Side-chain replacements in a minibinder against a bacterial polyketide cyclase

A leucine on a strand of this bacterial polyketide cyclase is the landmark of the binding site, which takes in that strand and the helix at the start of the chain. The binder is an 83-residue miniprotein. All structures described here are computer models of the two proteins together, and every outcome is a prediction drawn from them rather than a measurement.

Target sequence: MSQSEILNRYLSAKNAGNPDGVAACFTDDASVHDERNTHEGRAAIRAWSADAIKRYRLQSTLVELAAKDNILTAQIRVQGDFAGSPATLEHQFTLQDDLIRRLEIS

Starting binder: MEIRIRFDEDNDPEYHTAIADAIVAAVENGPQAFLDAGEDYEIVPSPPEPDPDEPGWYILRYTVKDGEERWVRVRLPVEVDED

In silico complex, binder last:
């Protein structure tokens, strides 16, 4: 099993509008950090994903991936109902036990 | 060991993560792992060729389920642990 399989599951669930599937990609104690907010735990991550999907109808495409050790750094083009779409944002995934322990979006 | 993969903007984005997973699998576990990881998508790769526009990068061509040929740019690990 490659370390990047979880990224495939994450983006597939996100693009399918499946916040339960998104949350399942994370460890119980995982966190998501974006520019302004931190979402800790699967329940908060599910809510974050559900809100973003509902509000913006997001579609995310992998543009570039750097894989080293347990860290995936992905450039992801996010397209949706927001000003400035599409935008390419860096997603840094820190993996633990084949799941996402920490996601940082900048 | 670091793998870098960059997709062309004109590629079919629905297969990007599957291709990335197959490439990572091949680097970690050899070329058969590429085929195993890509089996559900019927991904057929060509041997990597040096990218003339970006030194240190390679172009990997692939097809999916008899689809059109696509390209991905890959920077493979240059410092392999050779014991």
């Amino acid at each position: 099993m490659s370390q990047s399989e979880i990224l495939n599951r994450y983006l597939s669930a996100k693009n399918a509008g499946n916040p339960d599937g998104v949350a399942a990609c994370f460890t119980d104690d995982a966190s998501v950090h974006d520019e302004r907010n931190t979402h800790e735990g699967r329940a908060a991550i599910r809510a974050w994903s559900a809100d973003a999907i509902k509000r913006y109808r997001l579609q995310s495409t992998l543009v570039e991936l750097a894989a080293k050790d347990n860290i995936l750094t992905a450039q992801i083009r996010v397209q949706g109902d927001f000003a400035g779409s599409p935008a390419t944002l860096e997603h840094q995934f820190t993996l633990q036990d084949d799941l996402i322990r920490r996601l940082e979006i900048s | 060991m670091e793998i870098r993969i960059r997709f062309d903007e004109d590629n079919d984005p629905e297969y990007h993560t599957a291709i990335a997973d197959a490439i990572v699998a091949a680097v970690e576990n050899g070329p058969q792992a590429f085929l195993d990881a890509g089996e559900d998508y019927e991904i057929v790769p060509s041997p990597p060729e040096p990218d003339p526009d970006e030194p240190g990068w390679y172009i990997l061509r692939y097809t999916v389920k008899d689809g059109e040929e696509r390209w991905v740019r890959v920077r493979l690990p240059v410092e392999v642990d050779e014991d």

The leucine is target Leu62, met at the outset by binder Phe7, His16 and Thr17. The binder's first strand pairs with the target strand through backbone hydrogen bonds from Ile3, Ile5 and Phe7 to target Ala67, Leu65 and Val63, respectively, while its first helix lies against the target helix. Each round makes replacements in the working design, the best binder so far, and is compared with it.

Round 1. Glu2→Tyr/Arg4→Gln/Phe7→Trp gives a much lower predicted affinity. In the starting binder, Glu2 rests against target Lys68, Arg4 against target Ala66, and Phe7 against target Leu62 and Val63. The variant cannot be placed reliably on the target, so its contacts are unknown. It removes two charges and enlarges a ring along the pairing strand, and any of these could be responsible.

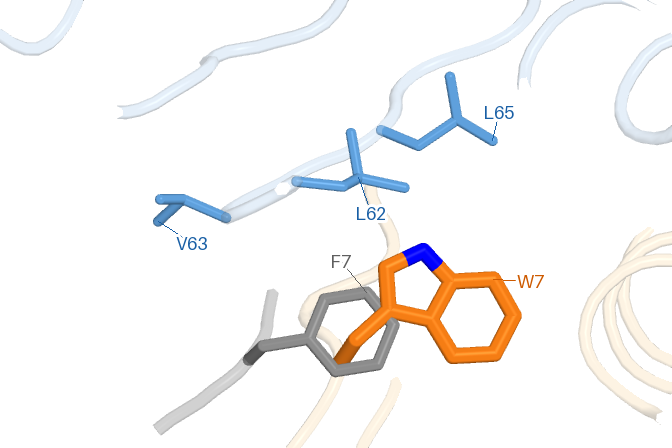
Phe7→Trp beside target Leu62, Val63 and Leu65, with the old side chain in gray, the new one in orange and target residues in blue. Each close-up shows one of several predicted models, with close polar atoms joined by dashes; the text follows the consensus of the predictions, so the two can differ.

Round 2. With Arg4→Phe/Phe7→Tyr/Glu9→Asn, predicted affinity is again far lower. Binder Glu9 only grazes target Arg77, whereas the other two positions lie on the paired strand. Tyrosine adds a hydroxyl to a ring that sits among nonpolar side chains, which may be costly, but no dependable model of the complex emerges to check this.

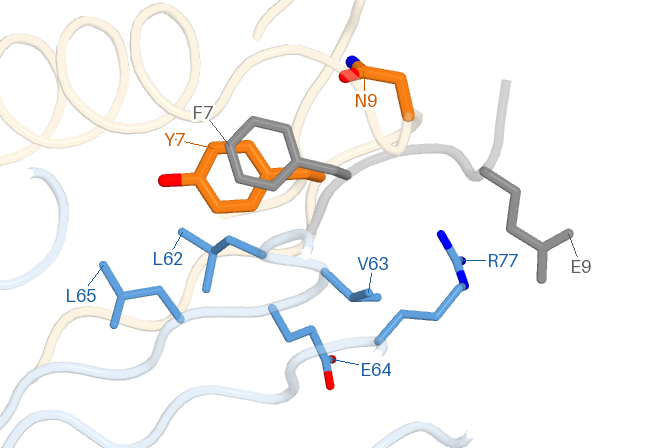
Phe7→Tyr and Glu9→Asn, with target Leu62, Val63, Glu64, Leu65 and Arg77.

Round 3. Glu2→Gly/Pro13→Ser/Glu28→Lys lowers predicted affinity. Before the change, binder Pro13 brushes target Thr61 and binder Glu28 hydrogen-bonds to target Gln3; afterwards, the binder's position is uncertain. Introducing glycine and removing proline both tend to loosen a backbone, and lysine reverses a charge, but these effects cannot be separated.

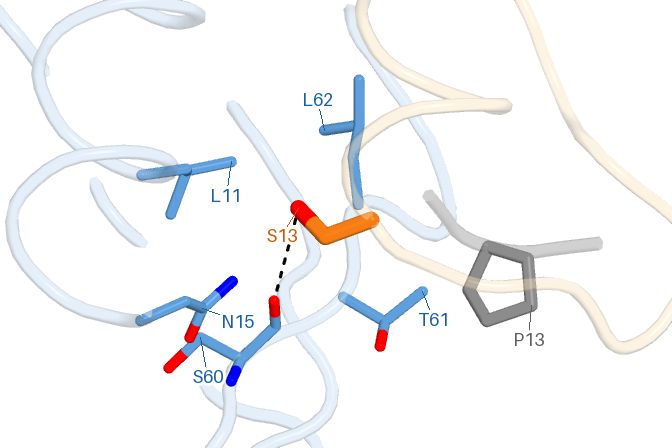
Pro13→Ser near target Leu11, Thr61 and Leu62.

Round 4. Predicted affinity is lower for Met1→Ala/Arg4→Lys/Asp21→Thr. Binder Asp21 has the most to lose, since it hydrogen-bonds to target Ser2, Ser4 and the backbone of Glu5. Binder Met1 makes only glancing contact around target Lys68, and lysine preserves the charge of Arg4. Without a trustworthy placement, it is unclear what threonine keeps or which replacement matters.

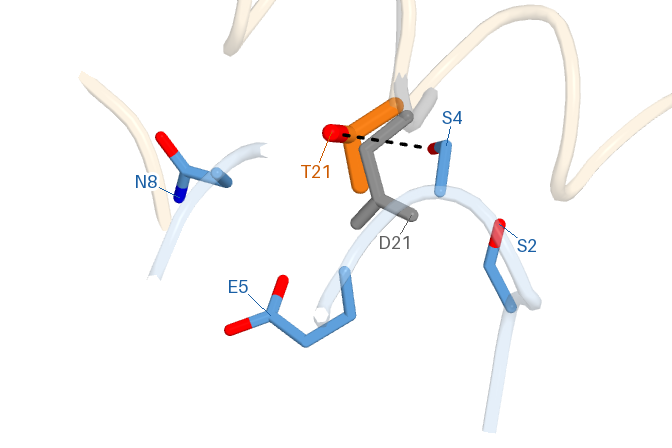
Asp21→Thr facing target Ser2, Ser4, Glu5 and Asn8.

Round 5. Glu9→Asp/Ala26→Val/Glu28→Ala makes predicted affinity much lower. Alanine at binder position 28 cannot form the side-chain hydrogen bond to target Gln3. Binder Ala26 has no regular partner on the target, though a branched valine may suit its helix less well. These remain possibilities, as the variant has no well-defined docked position.

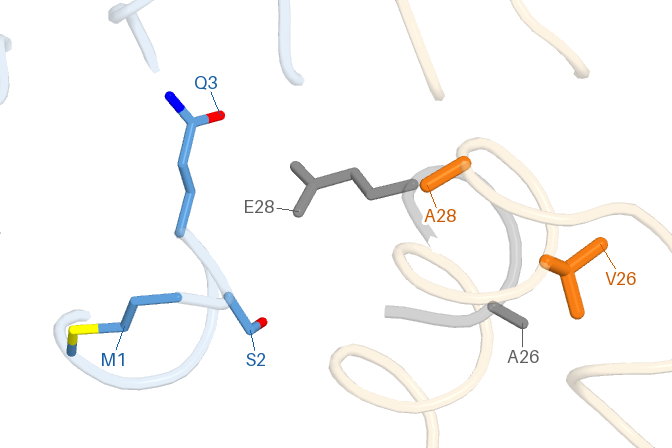
Glu28→Ala and Ala26→Val, with target Met1, Ser2 and Gln3.

Round 6. Phe7→Ile alone yields a far lower predicted affinity. The complex is again too uncertain to read, but this time a single replacement accounts for the result. Isoleucine is hydrophobic and well suited to strands, so those properties are evidently not enough. The flat phenyl ring probably fits against target Leu62 and Val63, or supports the binder's own fold, in a way that a shorter, branched side chain cannot.

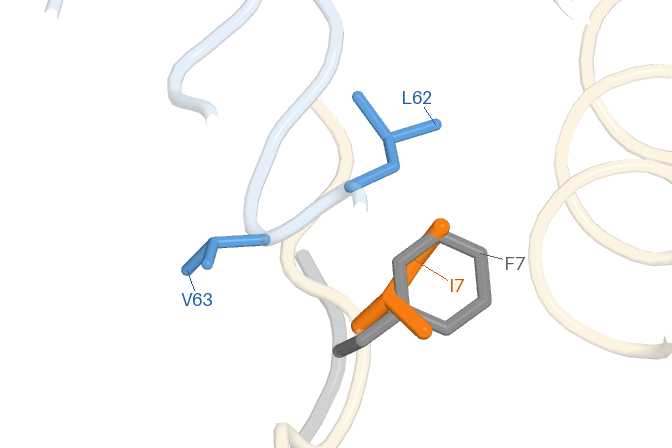
Phe7→Ile next to target Leu62 and Val63.

Round 7. For Met1→Ile/Pro13→Ser, predicted affinity is lower. Both original residues are peripheral, with binder Met1 skimming target Ala67, Lys68 and Asp69, and binder Pro13 skimming target Thr61. Such light contacts do not explain the decline, and the variant is not reliably placed. Nothing has been kept so far, and the starting binder remains the working design.

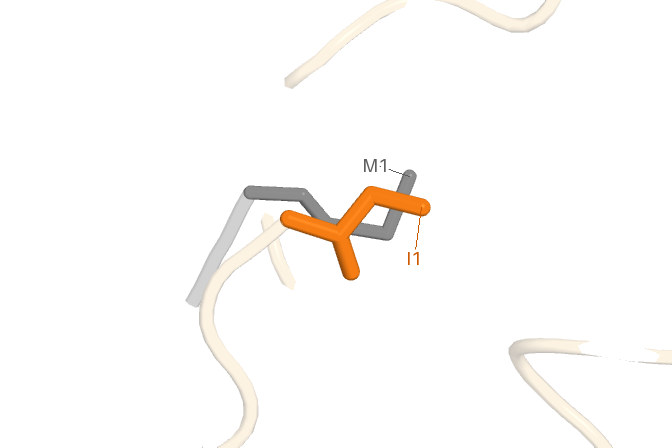
Met1→Ile, with no target residue close enough to be drawn.

Round 8. Ile5→Val/Asp21→Val gives a higher predicted affinity, and both replacements are carried forward. Binder Val5 keeps the backbone bond to target Leu65 but gives up side-chain packing there, which binder Ala20 now supplies. Val21 exchanges the aspartate's hydrogen bonds for packing against target Ser4 and Glu5. Binder Thr17 gains contact with target Leu7 and loses its hydrogen bond to target Asn8, while binder Phe7 eases off target Leu62 and Val63 and binder Glu2 reaches target Ala66. Removing an acid from beside the acidic Glu5 may help, as may a closer seating of the helix, but neither replacement is tested alone.

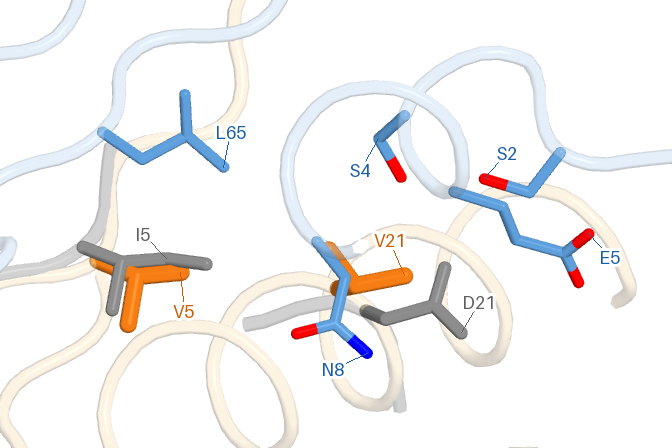
Asp21→Val and Ile5→Val, with target Ser2, Ser4, Glu5, Asn8 and Leu65.

Round 9. Predicted affinity is much lower with Glu2→Ile/Thr17→Tyr/Ala25→Thr. In the working design, binder Thr17 nestles among target Leu7, Asn8 and Leu11, Glu2 lies against target Ala66 and Lys68, and Ala25 just reaches target Ser2. A tyrosine may be too large for the space between the helices, although the variant gives no credible arrangement in which to judge this.

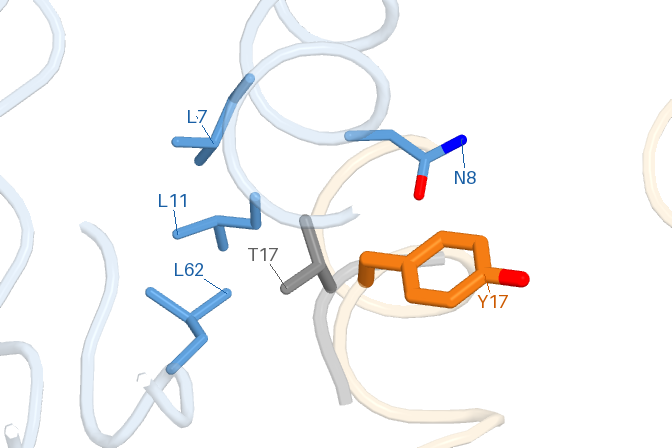
Thr17→Tyr among target Leu7, Asn8, Leu11 and Leu62.

Round 10. Pro77→Ser results in higher predicted affinity and joins the working design. Neither side chain at this position, in the binder's fourth strand, makes lasting contact with the target. Elsewhere, binder Tyr41 now packs against target Asn8, and binder Asp81 forms a salt bridge with target Lys68. Binder Asp10 loses its salt bridge to target Arg77, and binder Asp40 approaches the like charge of target Glu5. The benefit appears indirect, perhaps because serine restores a backbone NH to the strand and lets the fold settle differently.

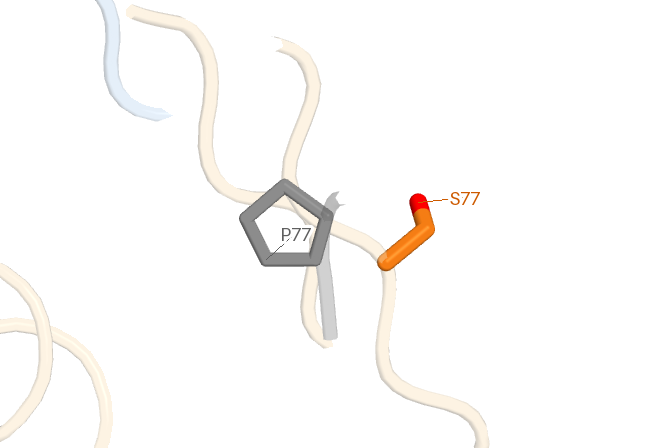
Pro77→Ser, with the old binder laid onto the new pose and no target residue near enough to be drawn.

Round 11. Met1→Arg/Ala20→Ser/Asn29→Leu leaves predicted affinity lower. Binder positions 1 and 29 stay at the fringe, with the same faint contacts as before. Ser20 only grazes target Leu65, against which alanine packed, and binder Thr17 loses contact with target Leu11. A hydroxyl plausibly suits this nonpolar spot less well than a plain methyl group, though the other replacements may contribute.

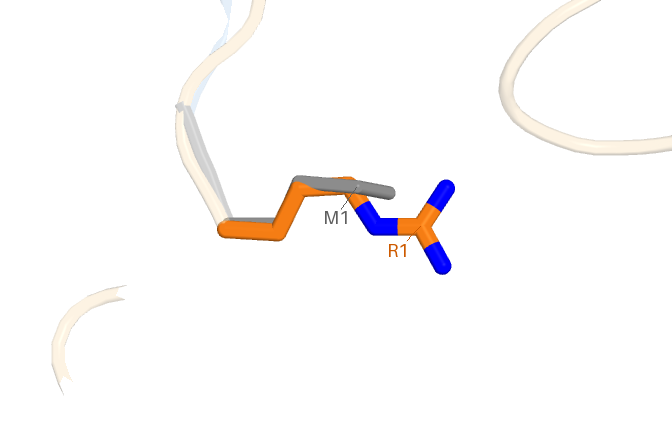
Met1→Arg, shown without target residues because none lies close enough.

Round 12. With Arg4→Asn/Val21→His/Asp40→Arg, predicted affinity is lower. Several new contacts look attractive: binder Arg40 forms a salt bridge with target Glu5, His21 hydrogen-bonds to target Ser4 and the Glu5 backbone, and Tyr41 hydrogen-bonds to target Asn8. However, Asn4 gives up the salt bridge that binder Arg4 now makes with target Glu64, Arg40 sits near positively charged target Arg9, and binder Ala20 leaves target Leu65. The added polar bonds apparently fail to repay these costs.

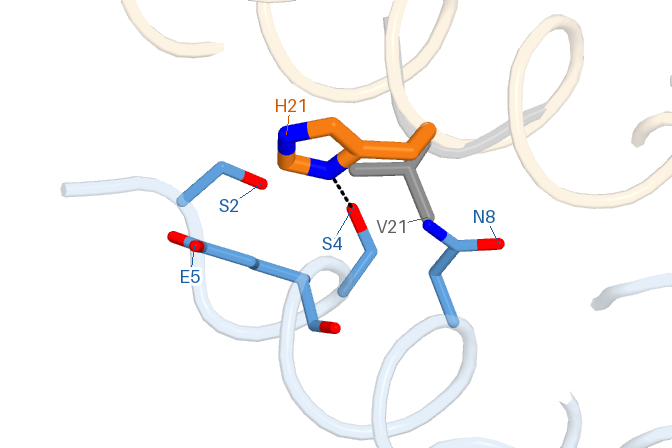
Val21→His opposite target Ser2, Ser4, Glu5 and Asn8.

Round 13. Arg6→Gln/Phe7→Trp produces a far lower predicted affinity. Binder Gln6 still lies against target Glu64, but without a complementary charge. Phe7, which in the working design again rests on target Leu62, also bonds to the target Val63 backbone. Trp7 spreads over target Leu62, Val63 and Glu64 but lacks that bond, and binder Thr17 gains contact with Leu62. The larger ring may disturb strand pairing even as it covers more surface.

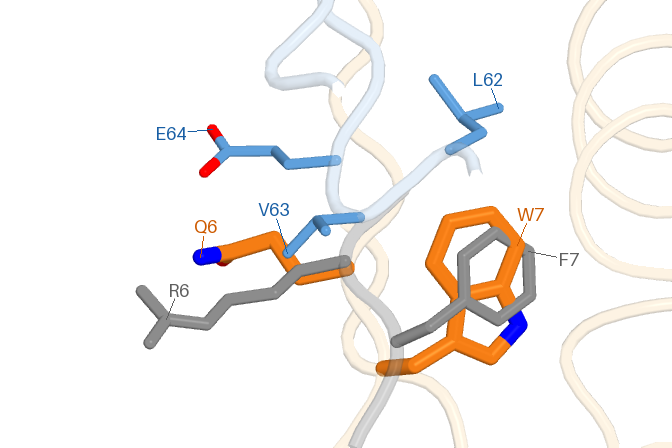
Phe7→Trp and Arg6→Gln along target Leu62, Val63 and Glu64.

Round 14. Predicted affinity is much lower for Phe7→Ile/Thr17→Val/Ala18→Ser. Binder Ile7 retains the backbone bond to target Val63 but no longer packs against target Leu62. Val17 keeps the threonine's partners and adds Leu62, Ser18 hydrogen-bonds to target Asn8, and Tyr41 bonds to target Glu5, while binder Val24 loses target Ala67. Given round 6, isoleucine is the likeliest cause, and the merits of Val17 and Ser18 remain unknown.

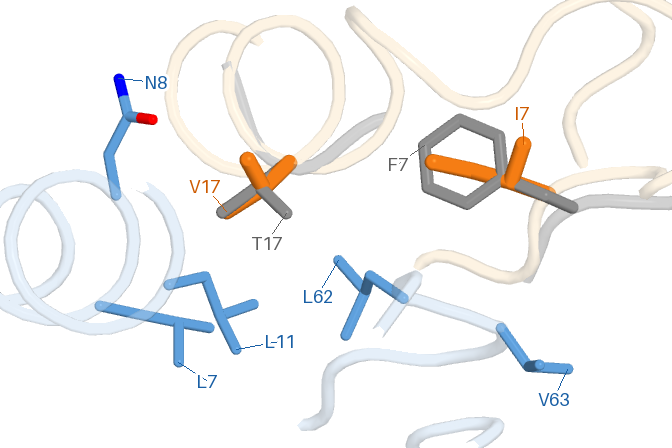
Thr17→Val and Phe7→Ile, with target Leu7, Asn8, Leu11, Leu62 and Val63.

Round 15. Ala26→Gly/Asp36→Asn/Val44→Arg brings a higher predicted affinity, and all three enter the working design. None of these binder positions touches the target consistently before or after, so the contacts offer no explanation. The set makes the binder less negatively charged, which could ease its approach to target Glu5 and Glu64, or it may act through the fold.

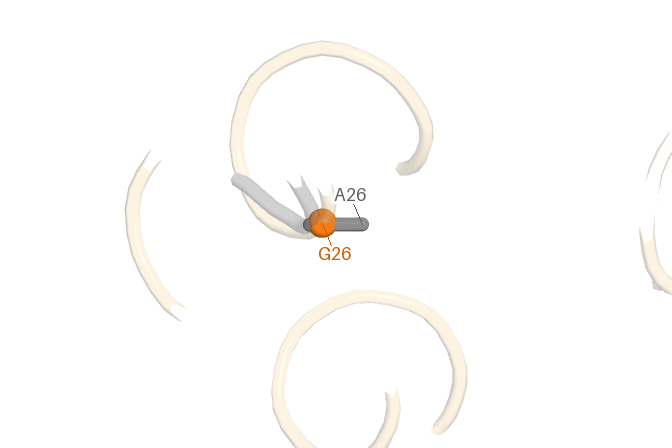
Ala26→Gly, too far from the target for any of its residues to be drawn.

Round 16. After Val21→Trp/Tyr41→Asp, predicted affinity is far lower. Binder Trp21 packs against target Ser4 and Glu5 as valine did, but binder Ala20 loses target Leu65, and binder Glu28 loses the hydrogen bond it now makes with target Ser2. Asp41 replaces ring packing on target Asn8 with a hydrogen bond. As with histidine in round 12, a bulky residue at position 21 may prop the helix away, and another acid near the target helix could add to the cost.

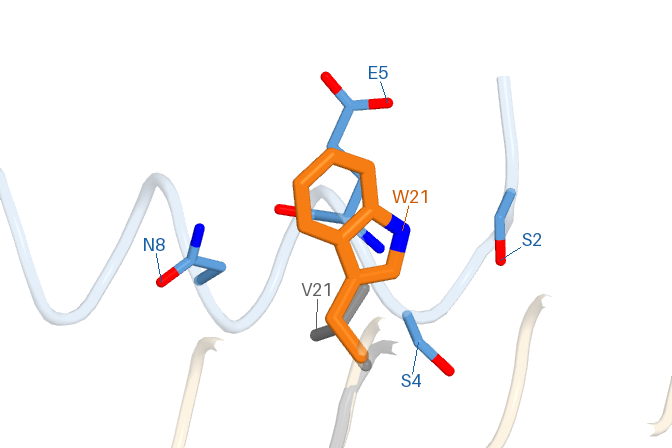
Val21→Trp against target Ser2, Ser4, Glu5 and Asn8.

Round 17. Glu2→Tyr/Val5→Ala has a lower predicted affinity. Binder Tyr2 covers target Ala66 as well as Lys68, but lacks the negative charge that complements the lysine. Ala5 keeps the backbone bond to target Leu65, while binder Phe7 slips off target Leu62. Alanine favors strands less than valine or isoleucine does and may weaken this segment, although the two replacements cannot be disentangled.

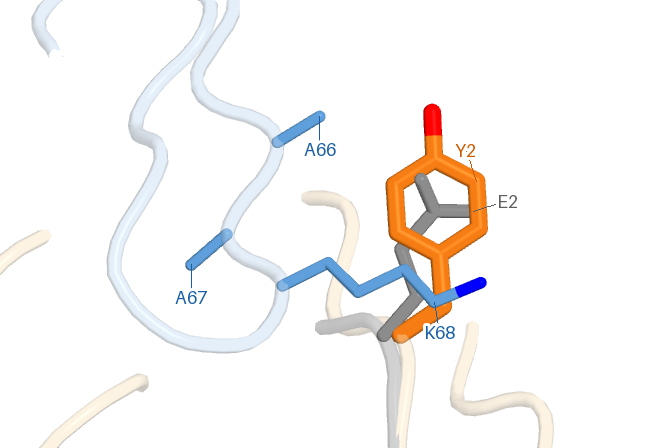
Glu2→Tyr beside target Ala66, Ala67 and Lys68.

Round 18. Met1→Phe by itself makes predicted affinity much lower. Methionine lightly brushes target Ala67, Lys68 and Asp69, and phenylalanine still brushes Ala67 and Lys68. So small a difference does not account for so large a drop. Alanine, isoleucine and arginine at this binder position also appear only in variants that fare worse, though always with other replacements.

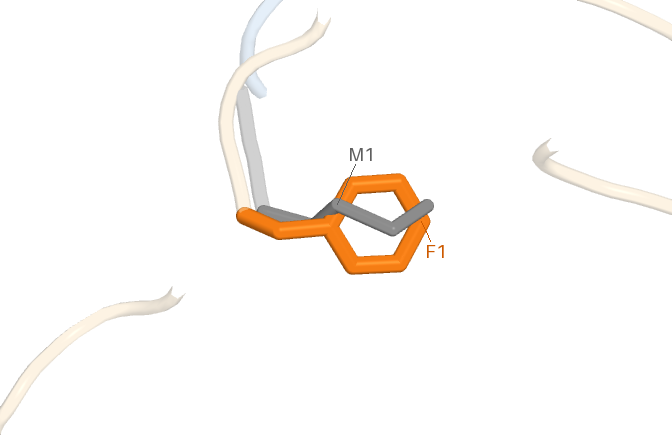
Met1→Phe, with no target residue within drawing range.

Round 19. Arg6→Tyr/Phe7→Trp/Glu28→Gln gives a far lower predicted affinity. Binder Tyr6 stays against target Glu64 but cannot keep the arginine's salt bridge. Trp7 packs on target Leu62 and Val63 and, as in round 13, lacks the backbone bond to Val63. Gln28 loses the hydrogen bond to target Ser2, and binder His16 loses its bond to the target Leu62 backbone, although binder Thr17 gains packing on that leucine. Extra nonpolar contact seems a poor exchange for these polar anchors.

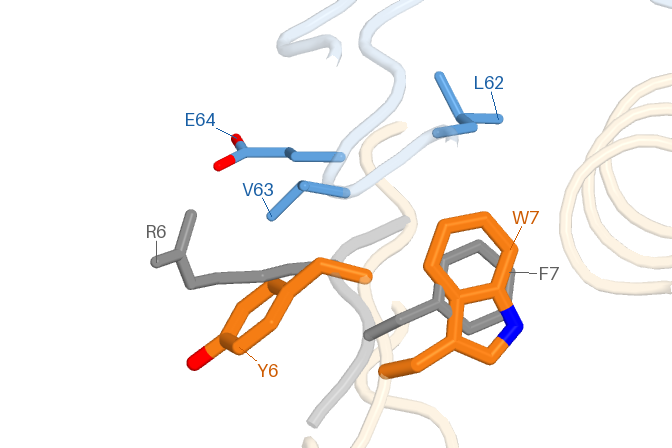
Phe7→Trp and Arg6→Tyr, with target Leu62, Val63 and Glu64.

The best design overall is the one reached in round 15, carrying Ile5→Val/Asp21→Val/Ala26→Gly/Asp36→Asn/Val44→Arg/Pro77→Ser. Its predicted affinity is much higher than that of the starting binder, and its interface is modelled with confidence.

Final binder: MEIRVRFDEDNDPEYHTAIAVAIVAGVENGPQAFLNAGEDYEIRPSPPEPDPDEPGWYILRYTVKDGEERWVRVRLSVEVDED

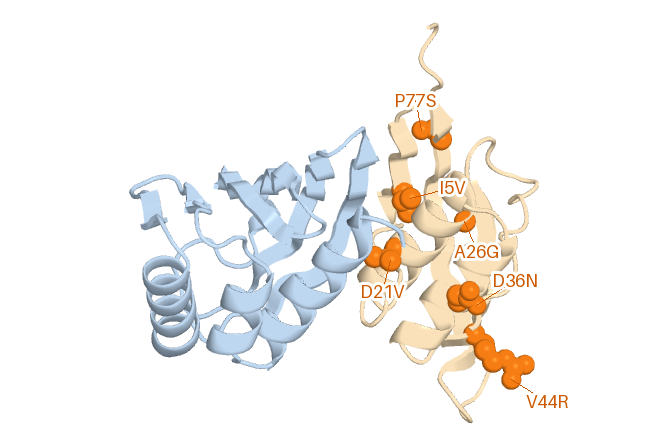
The whole final complex, with the target in pale blue, the binder in pale orange and side chains that differ from the start as orange spheres.

Against this target, the predictions favor a binder strand paired by its backbone to target Val63, Leu65 and Ala67, using binder Phe7, Val5 and Ile3. Phenylalanine is the preferred residue beside target Leu62: every variant with isoleucine, tyrosine or tryptophan there has much lower predicted affinity, although only isoleucine is tested alone. Complementary charges line the strand, with binder Arg4 and Arg6 forming salt bridges to target Glu64 and binder Glu2 lying against target Lys68.

On the binder helix, the models favor compact side chains: Thr17 against target Leu7, Asn8 and Leu11, Ala20 against target Leu65, Val21 against target Ser4 and Glu5, and Val24 against target Ser4 and Ala67. Around them, binder His16 hydrogen-bonds to the target Leu62 backbone, Glu28 bonds to target Ser2, Pro13 rests on target Thr61, and Tyr41 packs on target Asn8. Away from the interface, serine is favored over proline at binder position 77, and Gly26, Asn36 and Arg44 are favored as a set.

The predictions argue against replacing binder Phe7 or putting phenylalanine in place of Met1. More tentatively, since these replacements come in combination, they disfavor large rings at binder positions 17 and 21, a hydroxyl at position 20, removing the strand's charges, and adding hydrogen bonds at the expense of close packing.